# Nanobody mutations against flagellar protein FliT

The target is flagellar protein FliT from Paraburkholderia.

Target sequence: MNKPDLLRRVLDLTLQMEHAAQMDDWQSAARLTRERNPLLMSLGRPKSPEALAAIERIRNVTVAVNQRAETACSELSAEYRAAMSKTSGVAAYQRGAGF

Starting nanobody, numbered sequentially along its chain: EVQLLESGGGEVQPGGSLRLSCAASGFTFEDSVMSWYRQAPGKQREWVSVIFMTGNTNYAESVKGRFTISRDNAKNTLYLQMSSLRAEDTAVYYCAKFRPSSYLLGALGEYYWGQGTLVTVKP

The predicted pose of the binder on its target:
């Protein structure tokens, strides 16, 4: 999978996570996160303004989903938070890629 | 400006079929997440189905196996194929374009809405 297709896939998975969170479907949100994060971690440094904008969108959506998960009082959001540990989230990607 | 125009609603017998269409303009359709919602008289608007950029779909439990969402990116058109219709499917159906969250807003994403098309399932 080339880098533009991979980035599009990561963005789409991130939007699927947001939709699941809107529906309080934290099991799906967690499953999607486990699928997305390895792909996110395999992205290199963005090389175009369009790629940087997509990464910013991924980050902003992820922050919003995380904030919703923190305020949810259910066992199912705990599974999401475990999947989005600091070692596998967007922050880990940015540290690994150096930006 | 985002514009969404639903069509294809009407009256149908129980067990019948209808296909709804939503003509979209004002955005890059193939890069969008699109949904159908519906609102029955006296009830809140409820989610029916979603289709993502890559073609992945999901459905409310009440319509799984009976409804199929699809998109034609060349025609900028979203579809809902409804079959095995029941009285409880009577509602105004809305095409919706998903607007992803912005960190500055602090809330999960919202939708742009069409004006709706009425589906009535009658004996």
């Amino acid at each position: 999978m080339n880098k533009p297709d991979l980035l599009r896939r990561v963005l789409d998975l991130t939007l699927q996570m947001e939709h699941a969170a809107q529906m309080d479907d934290w099991q799906s949100a967690a499953r999607l996160t486990r699928e997305r994060n390895p792909l996110l971690m395999s992205l290199g440094r963005p090389k175009s303004p369009e790629a940087l904008a997509a990464i910013e969108r991924i980050r902003n959506v992820t922050v919003a989903v995380n904030q919703r998960a923190e305020t949810a009082c259910s066992e199912l959001s705990a599974e999401y938070r475990a999947a989005m540990s600091k070692t596998s989230g967007v922050a880990a990607y940015q540290r690994g890629a150096g930006f | 400006e985002v514009q969404l125009l639903e069509s294809g609603g009407g009256e149908v017998q129980p067990g019948g079929s209808l296909r709804l269409s939503c003509a979209a303009s004002g955005f890059t359709f193939e890069d969008s997440v699109m949904s159908w919602y519906r609102q029955a008289p006296g009830k809140q608007r409820e989610w029916v189905s979603v289709i993502f950029m890559t073609g992945n779909t999901n459905y409310a439990e009440s319509v799984k196996g009976r409804f199929t969402i699809s998109r034609d990116n060349a025609k900028n058109t979203l579809y809902l194929q409804m079959s095995s219709l029941r009285a409880e499917d009577t509602a105004v159906y809305y095409c919706a374009k998903f607007r992803p969250s912005s960190y500055l807003l602090g809330a999960l994403g919202e939708y742009y809405w069409g004006q709706g098309t009425l589906v009535t399932v009658k004996p």

All structures and binding effects described here are computed predictions, not measurements.

1. What happens when the nanobody receives p.Thr54His in its CDR2 loop and p.Tyr103Asp in CDR3? Thr54 packs against and hydrogen-bonds to target Asp12, while Tyr103 rests on target Asn60 and Val63. The predicted effect is negative, so the starting design remains the current lead. No reliable binding pose emerges, and either mutation could be responsible.

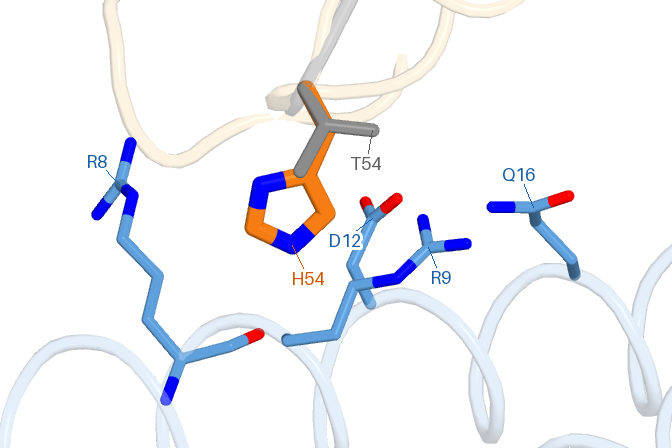
The p.Thr54His variant is overlaid on the earlier pose, with the old side chain gray, the new one orange, and target Arg8, Arg9, Asp12 and Gln16 blue. Each close-up shows one of several predicted models, with close polar atoms joined by dashes; the discussion ignores those that don't recur across predictions.

2. How does p.Phe52Leu fare in CDR2, where the phenylalanine lies against target Gln16 and His19? It is predicted to weaken binding and is set aside. The variant cannot be placed on the target with confidence. Leucine is also hydrophobic, so the size or flat shape of the ring may be what matters.

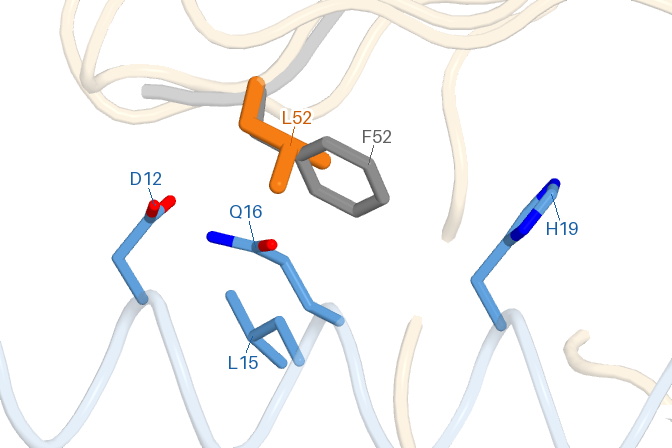
The p.Phe52Leu variant is overlaid on the earlier pose beside target Asp12, Leu15, Gln16 and His19.

3. What follows from pairing p.Thr54Arg with p.Leu108Thr? Thr54 hydrogen-bonds to target Asp12, and Leu108 in CDR3 nestles among target Ala21, Gln22, Ala64, Val65 and Arg68. The result is a predicted loss, and neither mutation is kept. There is no dependable pose to inspect. Arginine could in principle pair with Asp12 and threonine offers less hydrophobic surface than leucine, but their effects cannot be separated.

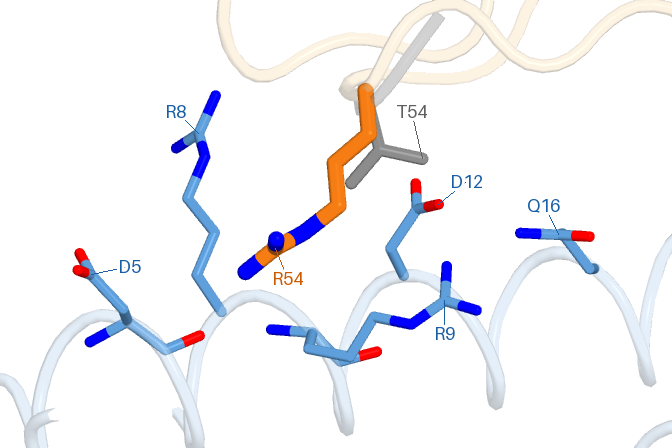
The p.Thr54Arg variant is overlaid on the earlier pose near target Asp5, Arg8, Arg9, Asp12 and Gln16.

4. What does p.Val50His do at a CDR2 position that touches target His19? It is predicted to diminish binding, so valine stays. The arrangement of the complex becomes uncertain, though a larger, more polar side chain plausibly fits poorly where a compact hydrophobic one meets the target's ring.

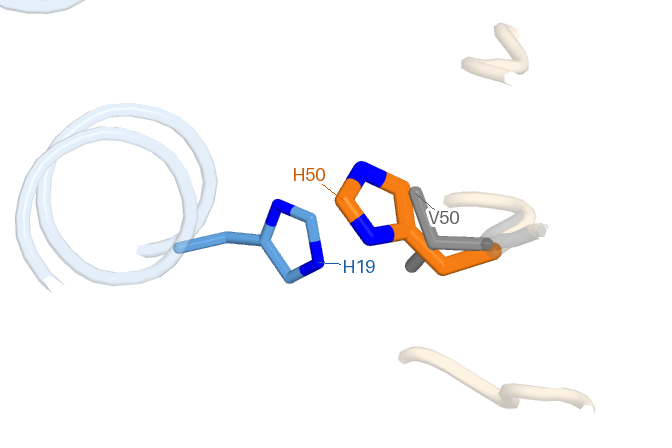
The p.Val50His variant is overlaid on the earlier pose next to target His19.

5. How does p.Thr54Ser compare, removing a methyl group from the residue that hydrogen-bonds to target Asp12? It is predicted to strengthen binding and becomes the current lead. Ser54 bonds to Asp12 through both side chain and backbone, and the nanobody shifts. Its Asn56 and Asn58 gain hydrogen bonds to target Gln16 and His19, respectively. Its Leu104 meets target Glu18 as Ser101 lets go, and Met53 leaves target Arg8. The benefit may come from this wider repositioning.

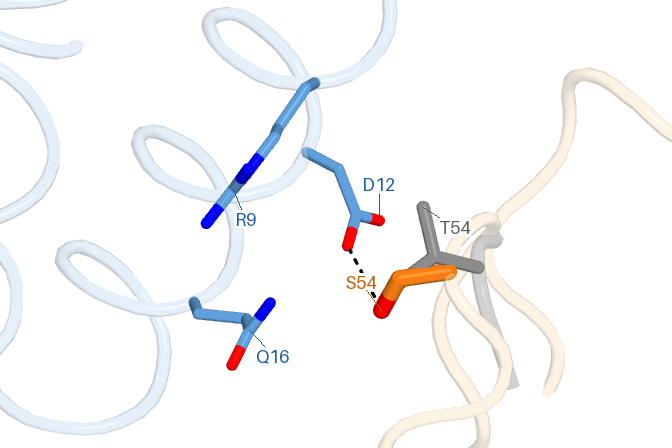
The p.Thr54Ser site is shown with target Arg9, Asp12 and Gln16.

6. What comes of combining p.Phe52Met with p.Pro100Gly? In the current lead, Phe52 covers target Leu15, Gln16 and His19, and Pro100 in CDR3 leans on target Arg57. The pair brings a large predicted loss and is dropped. No trustworthy pose is available. Removing the aromatic ring and loosening the loop with glycine are both plausible costs, but this round cannot tell them apart.

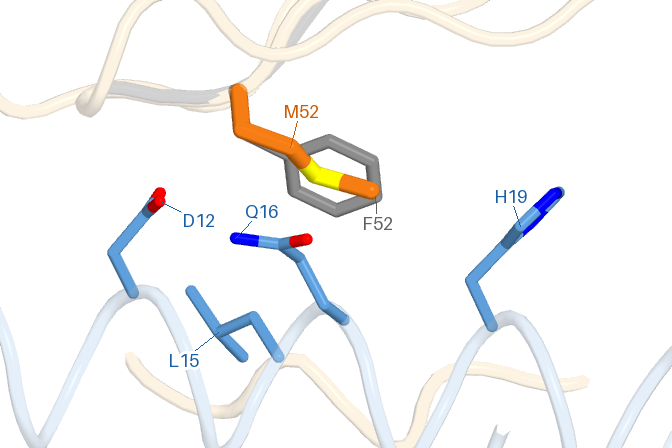
The p.Phe52Met variant is overlaid on the earlier pose beside target Asp12, Leu15, Gln16 and His19.

7. What if p.Pro100Asp alone replaces the proline lying against target Arg57? The predicted effect is positive, and this variant takes over as the current lead. Asp100 makes a salt bridge and a backbone hydrogen bond with Arg57, so charge pairing is the likely reason. Elsewhere, nanobody Met53, Asn58 and Tyr103 gain packing against target Arg8, His19 and Asn60, respectively.

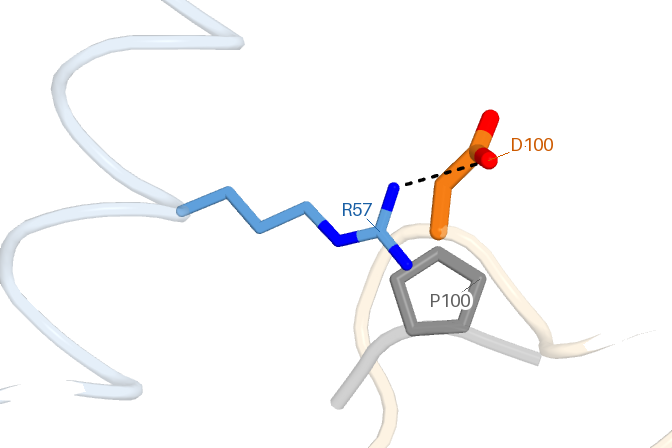
The p.Pro100Asp site is shown with target Arg57.

8. How does the design respond to p.Asn56Leu in CDR2, where the asparagine hydrogen-bonds to target Gln16? The mutation is predicted to weaken binding and is not kept. Leucine only grazes Gln16, and nanobody contacts with target Arg8, Glu18 and His19 are also lost. Its side chain cannot hydrogen-bond, which suggests that this spot needs a polar partner.

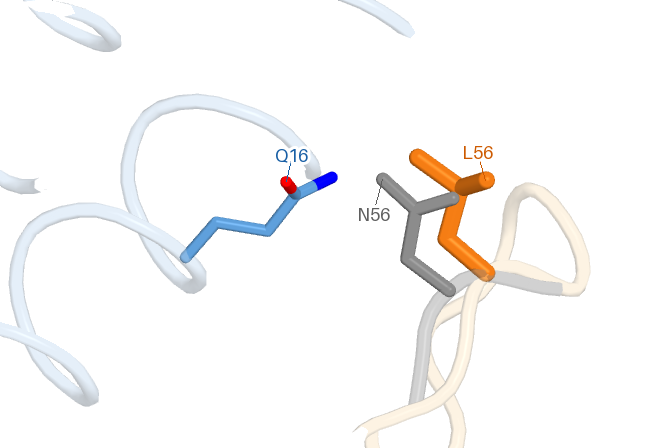
The p.Asn56Leu site appears beside target Gln16.

9. What is the effect of p.Tyr103His with p.Leu105Phe, both in CDR3? Tyr103 contacts target Asn60, Val61 and Ala64, and Leu105 contacts target Gln22 and Arg68. Predicted binding is about the same, so the current lead stands. His103 just brushes Asn60, while Phe105 settles on target Glu18. Nanobody Leu104 loses its hold on Glu18, and Asp100 loses its backbone bond to target Arg57. The new packing may offset these losses.

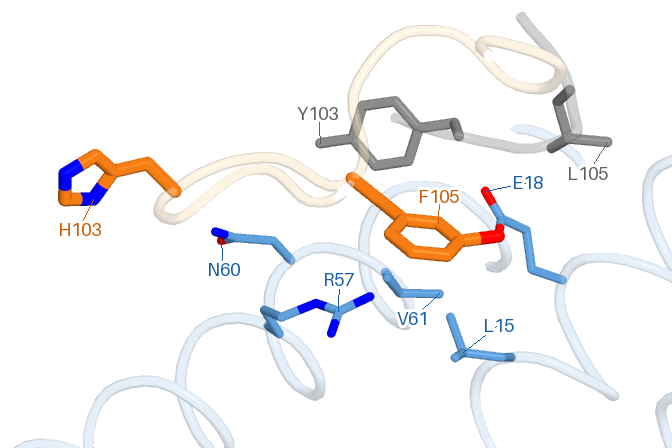
The p.Tyr103His and p.Leu105Phe sites are shown with target Leu15, Glu18, Arg57, Asn60 and Val61, the old nanobody overlaid on the new pose.

10. Where does p.Asp100Leu take the design, given that the aspartate has a salt bridge and a backbone hydrogen bond with target Arg57? The predicted effect is negative, and Asp100 is retained. Leucine hardly reaches Arg57, and contacts with target Arg8, Glu18 and His19 also drop away. Since both proline and leucine trail aspartate here, the negative charge probably matters.

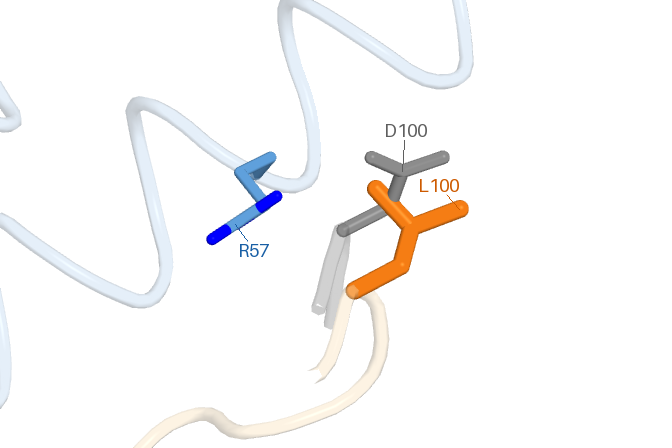
The p.Asp100Leu site appears beside target Arg57.

11. What does p.Asn58His bring to CDR2, where the asparagine both hydrogen-bonds to and packs against target His19? It is predicted to diminish binding sharply, leaving the current lead in place. The variant has no well-defined pose. Histidine can form hydrogen bonds too, so the smaller size or particular geometry of the amide may be important.

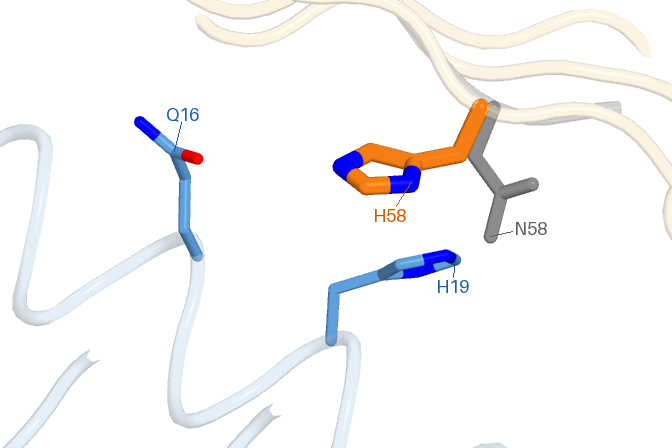
The p.Asn58His site is shown with target Gln16 and His19.

12. What happens when p.Arg99Asp reverses the charge of a CDR3 residue that has a backbone hydrogen bond to target Arg57? The predicted effect is roughly neutral, and the mutation is not carried forward. Asp99 finds no stable partner, and the pose moves. Nanobody Leu108 gains packing on target Ala21, Gln22 and Ala64, while Asn58 leaves target His19 and Asp100 loses its backbone bond to Arg57. These changes may cancel out.

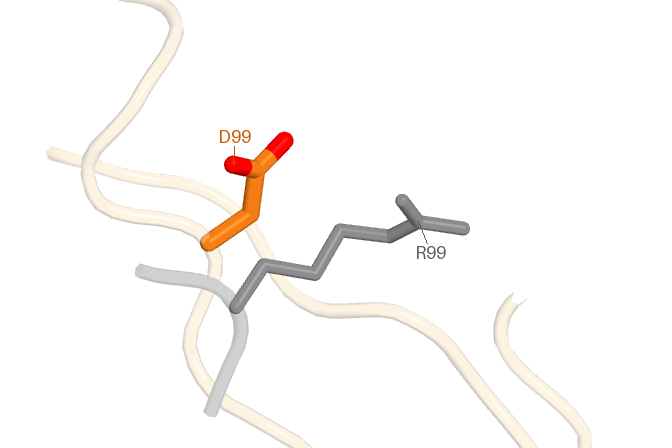
The p.Arg99Asp site is shown with no target residue near enough to draw.

13. How does p.Leu104Asn play out in CDR3? The leucine sits against target Glu18 and His19 and has backbone hydrogen bonds to Glu18 and Gln22. A predicted loss follows, so leucine stays. Asn104 makes no lasting contact, and nanobody Asp100 trades its backbone bond to target Arg57 for packing. Leucine's hydrophobic bulk may hold this stretch of loop where its backbone can reach the target.

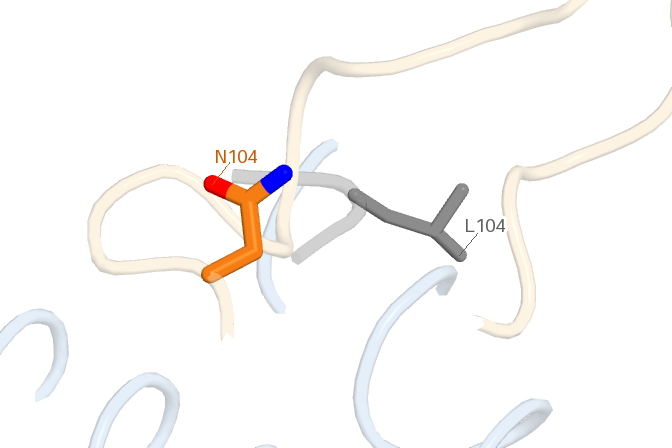
The p.Leu104Asn site is shown with the old nanobody overlaid on the new pose and no target residue within drawing range.

14. What about p.Ser54Tyr, which puts a large ring where serine hydrogen-bonds to target Asp12 and Gln16? It is predicted to boost binding and becomes the current lead. Tyr54 hydrogen-bonds to target Arg8 and spreads across Arg8, Arg9 and Asp12. Aromatic rings often pack well against arginine, which may outweigh the packing lost between nanobody Asn58 and target His19, and between nanobody Leu105 and target Arg68. Serine's earlier advantage evidently does not mean that only a small residue fits.

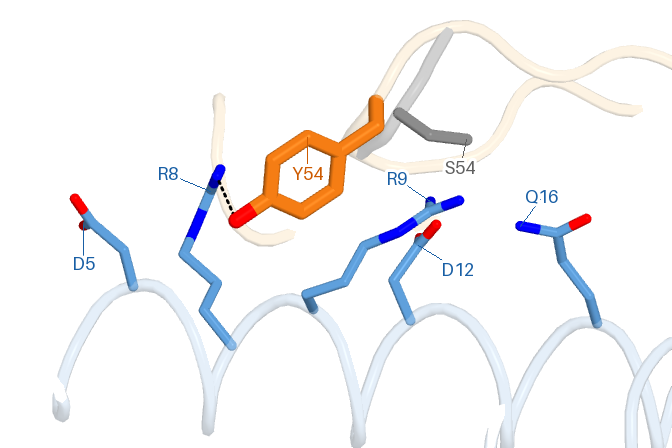
The p.Ser54Tyr site is shown with target Asp5, Arg8, Arg9, Asp12 and Gln16.

15. What does p.Tyr103Leu do, now that the tyrosine in the current lead only skims target Glu18? Predicted binding is essentially unchanged, and the current lead holds. Leu103 packs against target Asn60, but that contact brings no clear advantage, which suggests that the position tolerates more than one side chain shape.

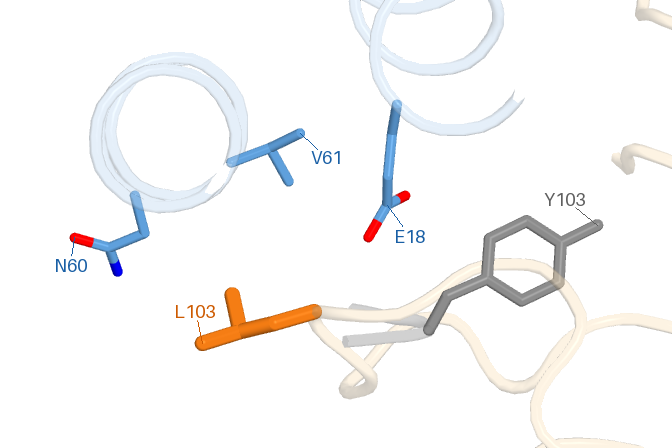
The p.Tyr103Leu site is shown with target Glu18, Asn60 and Val61, the old nanobody overlaid on the new pose.

16. How do p.Phe98Ile and p.Tyr103Phe act together in CDR3? Phe98 has no consistent target contact in the current lead, and Tyr103 lightly touches target Glu18. The pair yields a predicted gain, and both mutations join the current lead. Ile98 makes only glancing contact with target Arg57. Phe103 packs against target Leu15, Glu18 and His19, with a backbone hydrogen bond to Glu18. The loop may sit better, but neither mutation is tested alone, so the credit belongs to the pair.

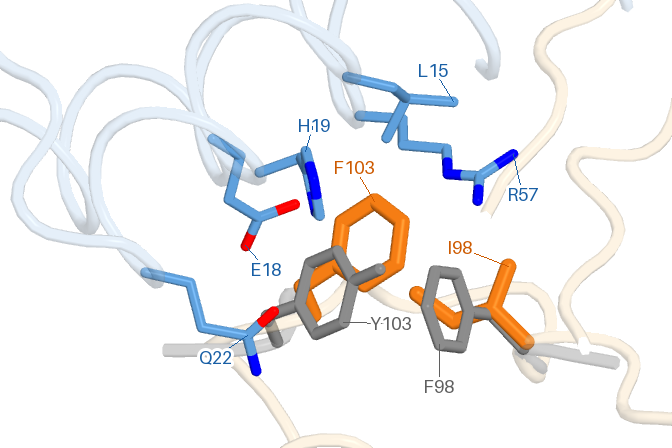
The p.Phe98Ile and p.Tyr103Phe sites appear with target Leu15, Glu18, His19, Gln22 and Arg57.

17. What results from p.Asp31Trp in CDR1, where the aspartate forms a salt bridge with target Arg8? The mutation is predicted to strengthen binding and enters the current lead. Trp31 lies across target Leu7, Arg8 and Leu11, and covering those leucines is probably worth more than the charge pair. Nanobody Met53 also gains a backbone hydrogen bond to Arg8, Asp100 forms its salt bridge with target Arg57 again, and Phe103 reaches target Asn60.

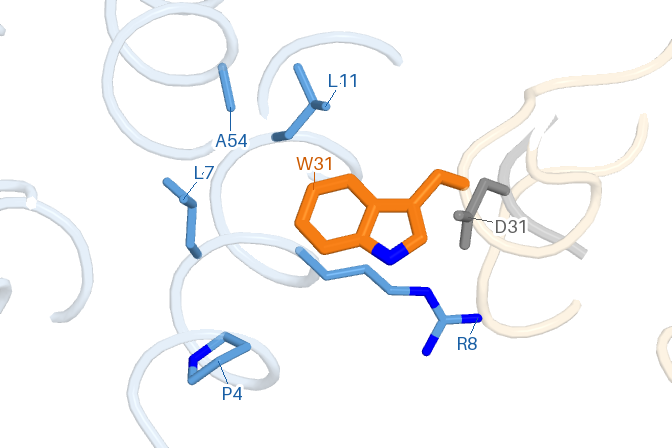
The p.Asp31Trp site is shown with target Pro4, Leu7, Arg8, Leu11 and Ala54.

18. How does p.Phe52Ser fare at the position that covers target Leu15, Gln16 and His19? The predicted effect is strongly negative, and the current lead is unchanged. No convincing pose is found. A small polar side chain would presumably leave bare much of the helix surface that the ring covers.

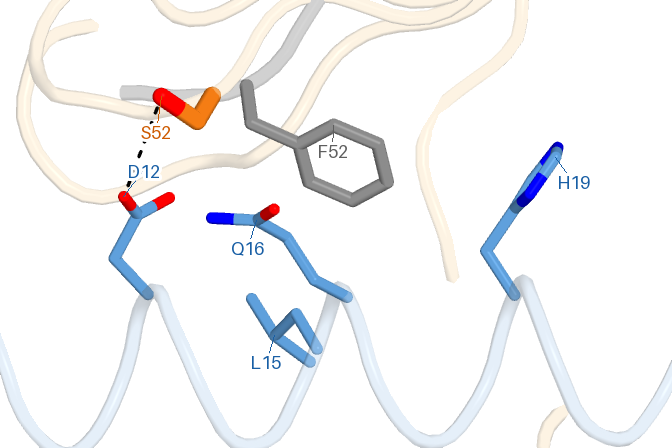
The p.Phe52Ser site appears with target Asp12, Leu15, Gln16 and His19.

19. What does p.Phe52Tyr do by adding a hydroxyl to the ring resting on target Leu15, Gln16 and His19? It is predicted to weaken binding greatly, so phenylalanine stays. Tyr52 still touches Leu15 and Gln16 but no longer His19, which also loses its packing with nanobody Val50 and its hydrogen bond with Asn58. Nanobody Met53 loses its backbone bond to target Arg8 as well. The hydroxyl seems to disrupt a close fit around His19.

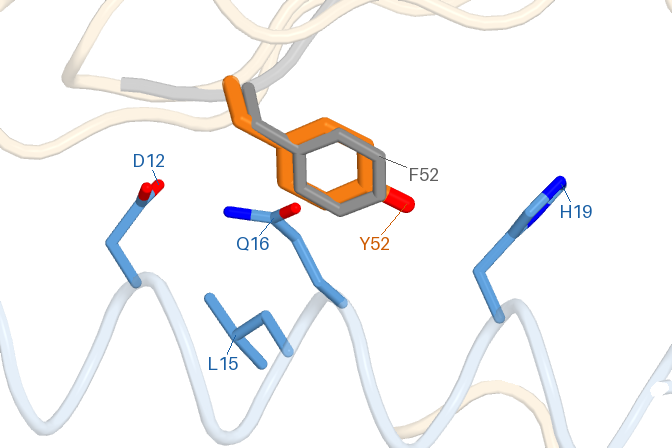
The p.Phe52Tyr site is shown with target Asp12, Leu15, Gln16 and His19.

The best design overall comes from round 17 and shows a large predicted gain over the start. Relative to that sequence, it carries p.Asp31Trp, p.Thr54Tyr, p.Phe98Ile, p.Pro100Asp and p.Tyr103Phe, and its interface is modelled with confidence.

Final nanobody: EVQLLESGGGEVQPGGSLRLSCAASGFTFEWSVMSWYRQAPGKQREWVSVIFMYGNTNYAESVKGRFTISRDNAKNTLYLQMSSLRAEDTAVYYCAKIRDSSFLLGALGEYYWGQGTLVTVKP

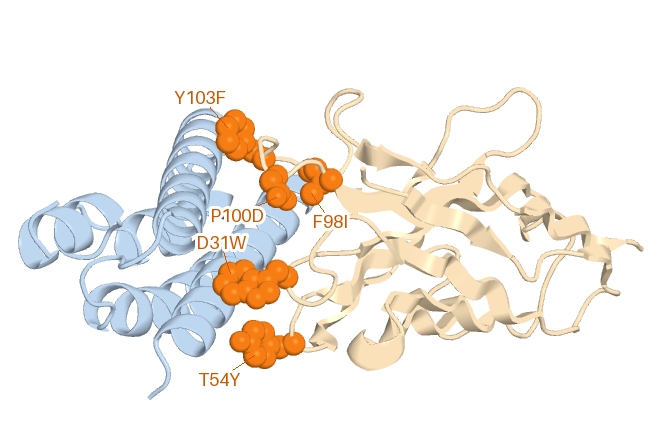
The whole final complex shows the target in pale blue and the nanobody in pale orange, with side chains that differ from the start as orange spheres.

Against FliT, the predictions favor a binder that covers the helical surface from target Leu7 to Met23. At one end they favor large aromatic side chains: Trp31 over target Leu7, Arg8 and Leu11, and Tyr54 over target Arg8, Arg9 and Asp12, with neighboring Met53 adding backbone hydrogen bonds. Further along they favor phenylalanine at nanobody position 52, against target Leu15, Gln16 and His19. Around it sit compact Val50 and the amides of Asn56 and Asn58, which hydrogen-bond to target Gln16 and His19.

In CDR3, the predictions favor an acidic residue at position 100 facing target Arg57, hydrophobic Leu104 beside target Glu18, and Ile98 with Phe103 as a pair. Position 103 changes partners between models, ending on target Asn60, Val61 and Ala64, so its exact contacts are less certain. The predictions argue against leucine in place of the polar residues at 56 and 100, and against asparagine at 104. Above all, they favor leaving the fit around target His19 undisturbed, which means avoiding histidine at nanobody positions 50 and 58 and keeping Phe52, even over a residue as similar as tyrosine.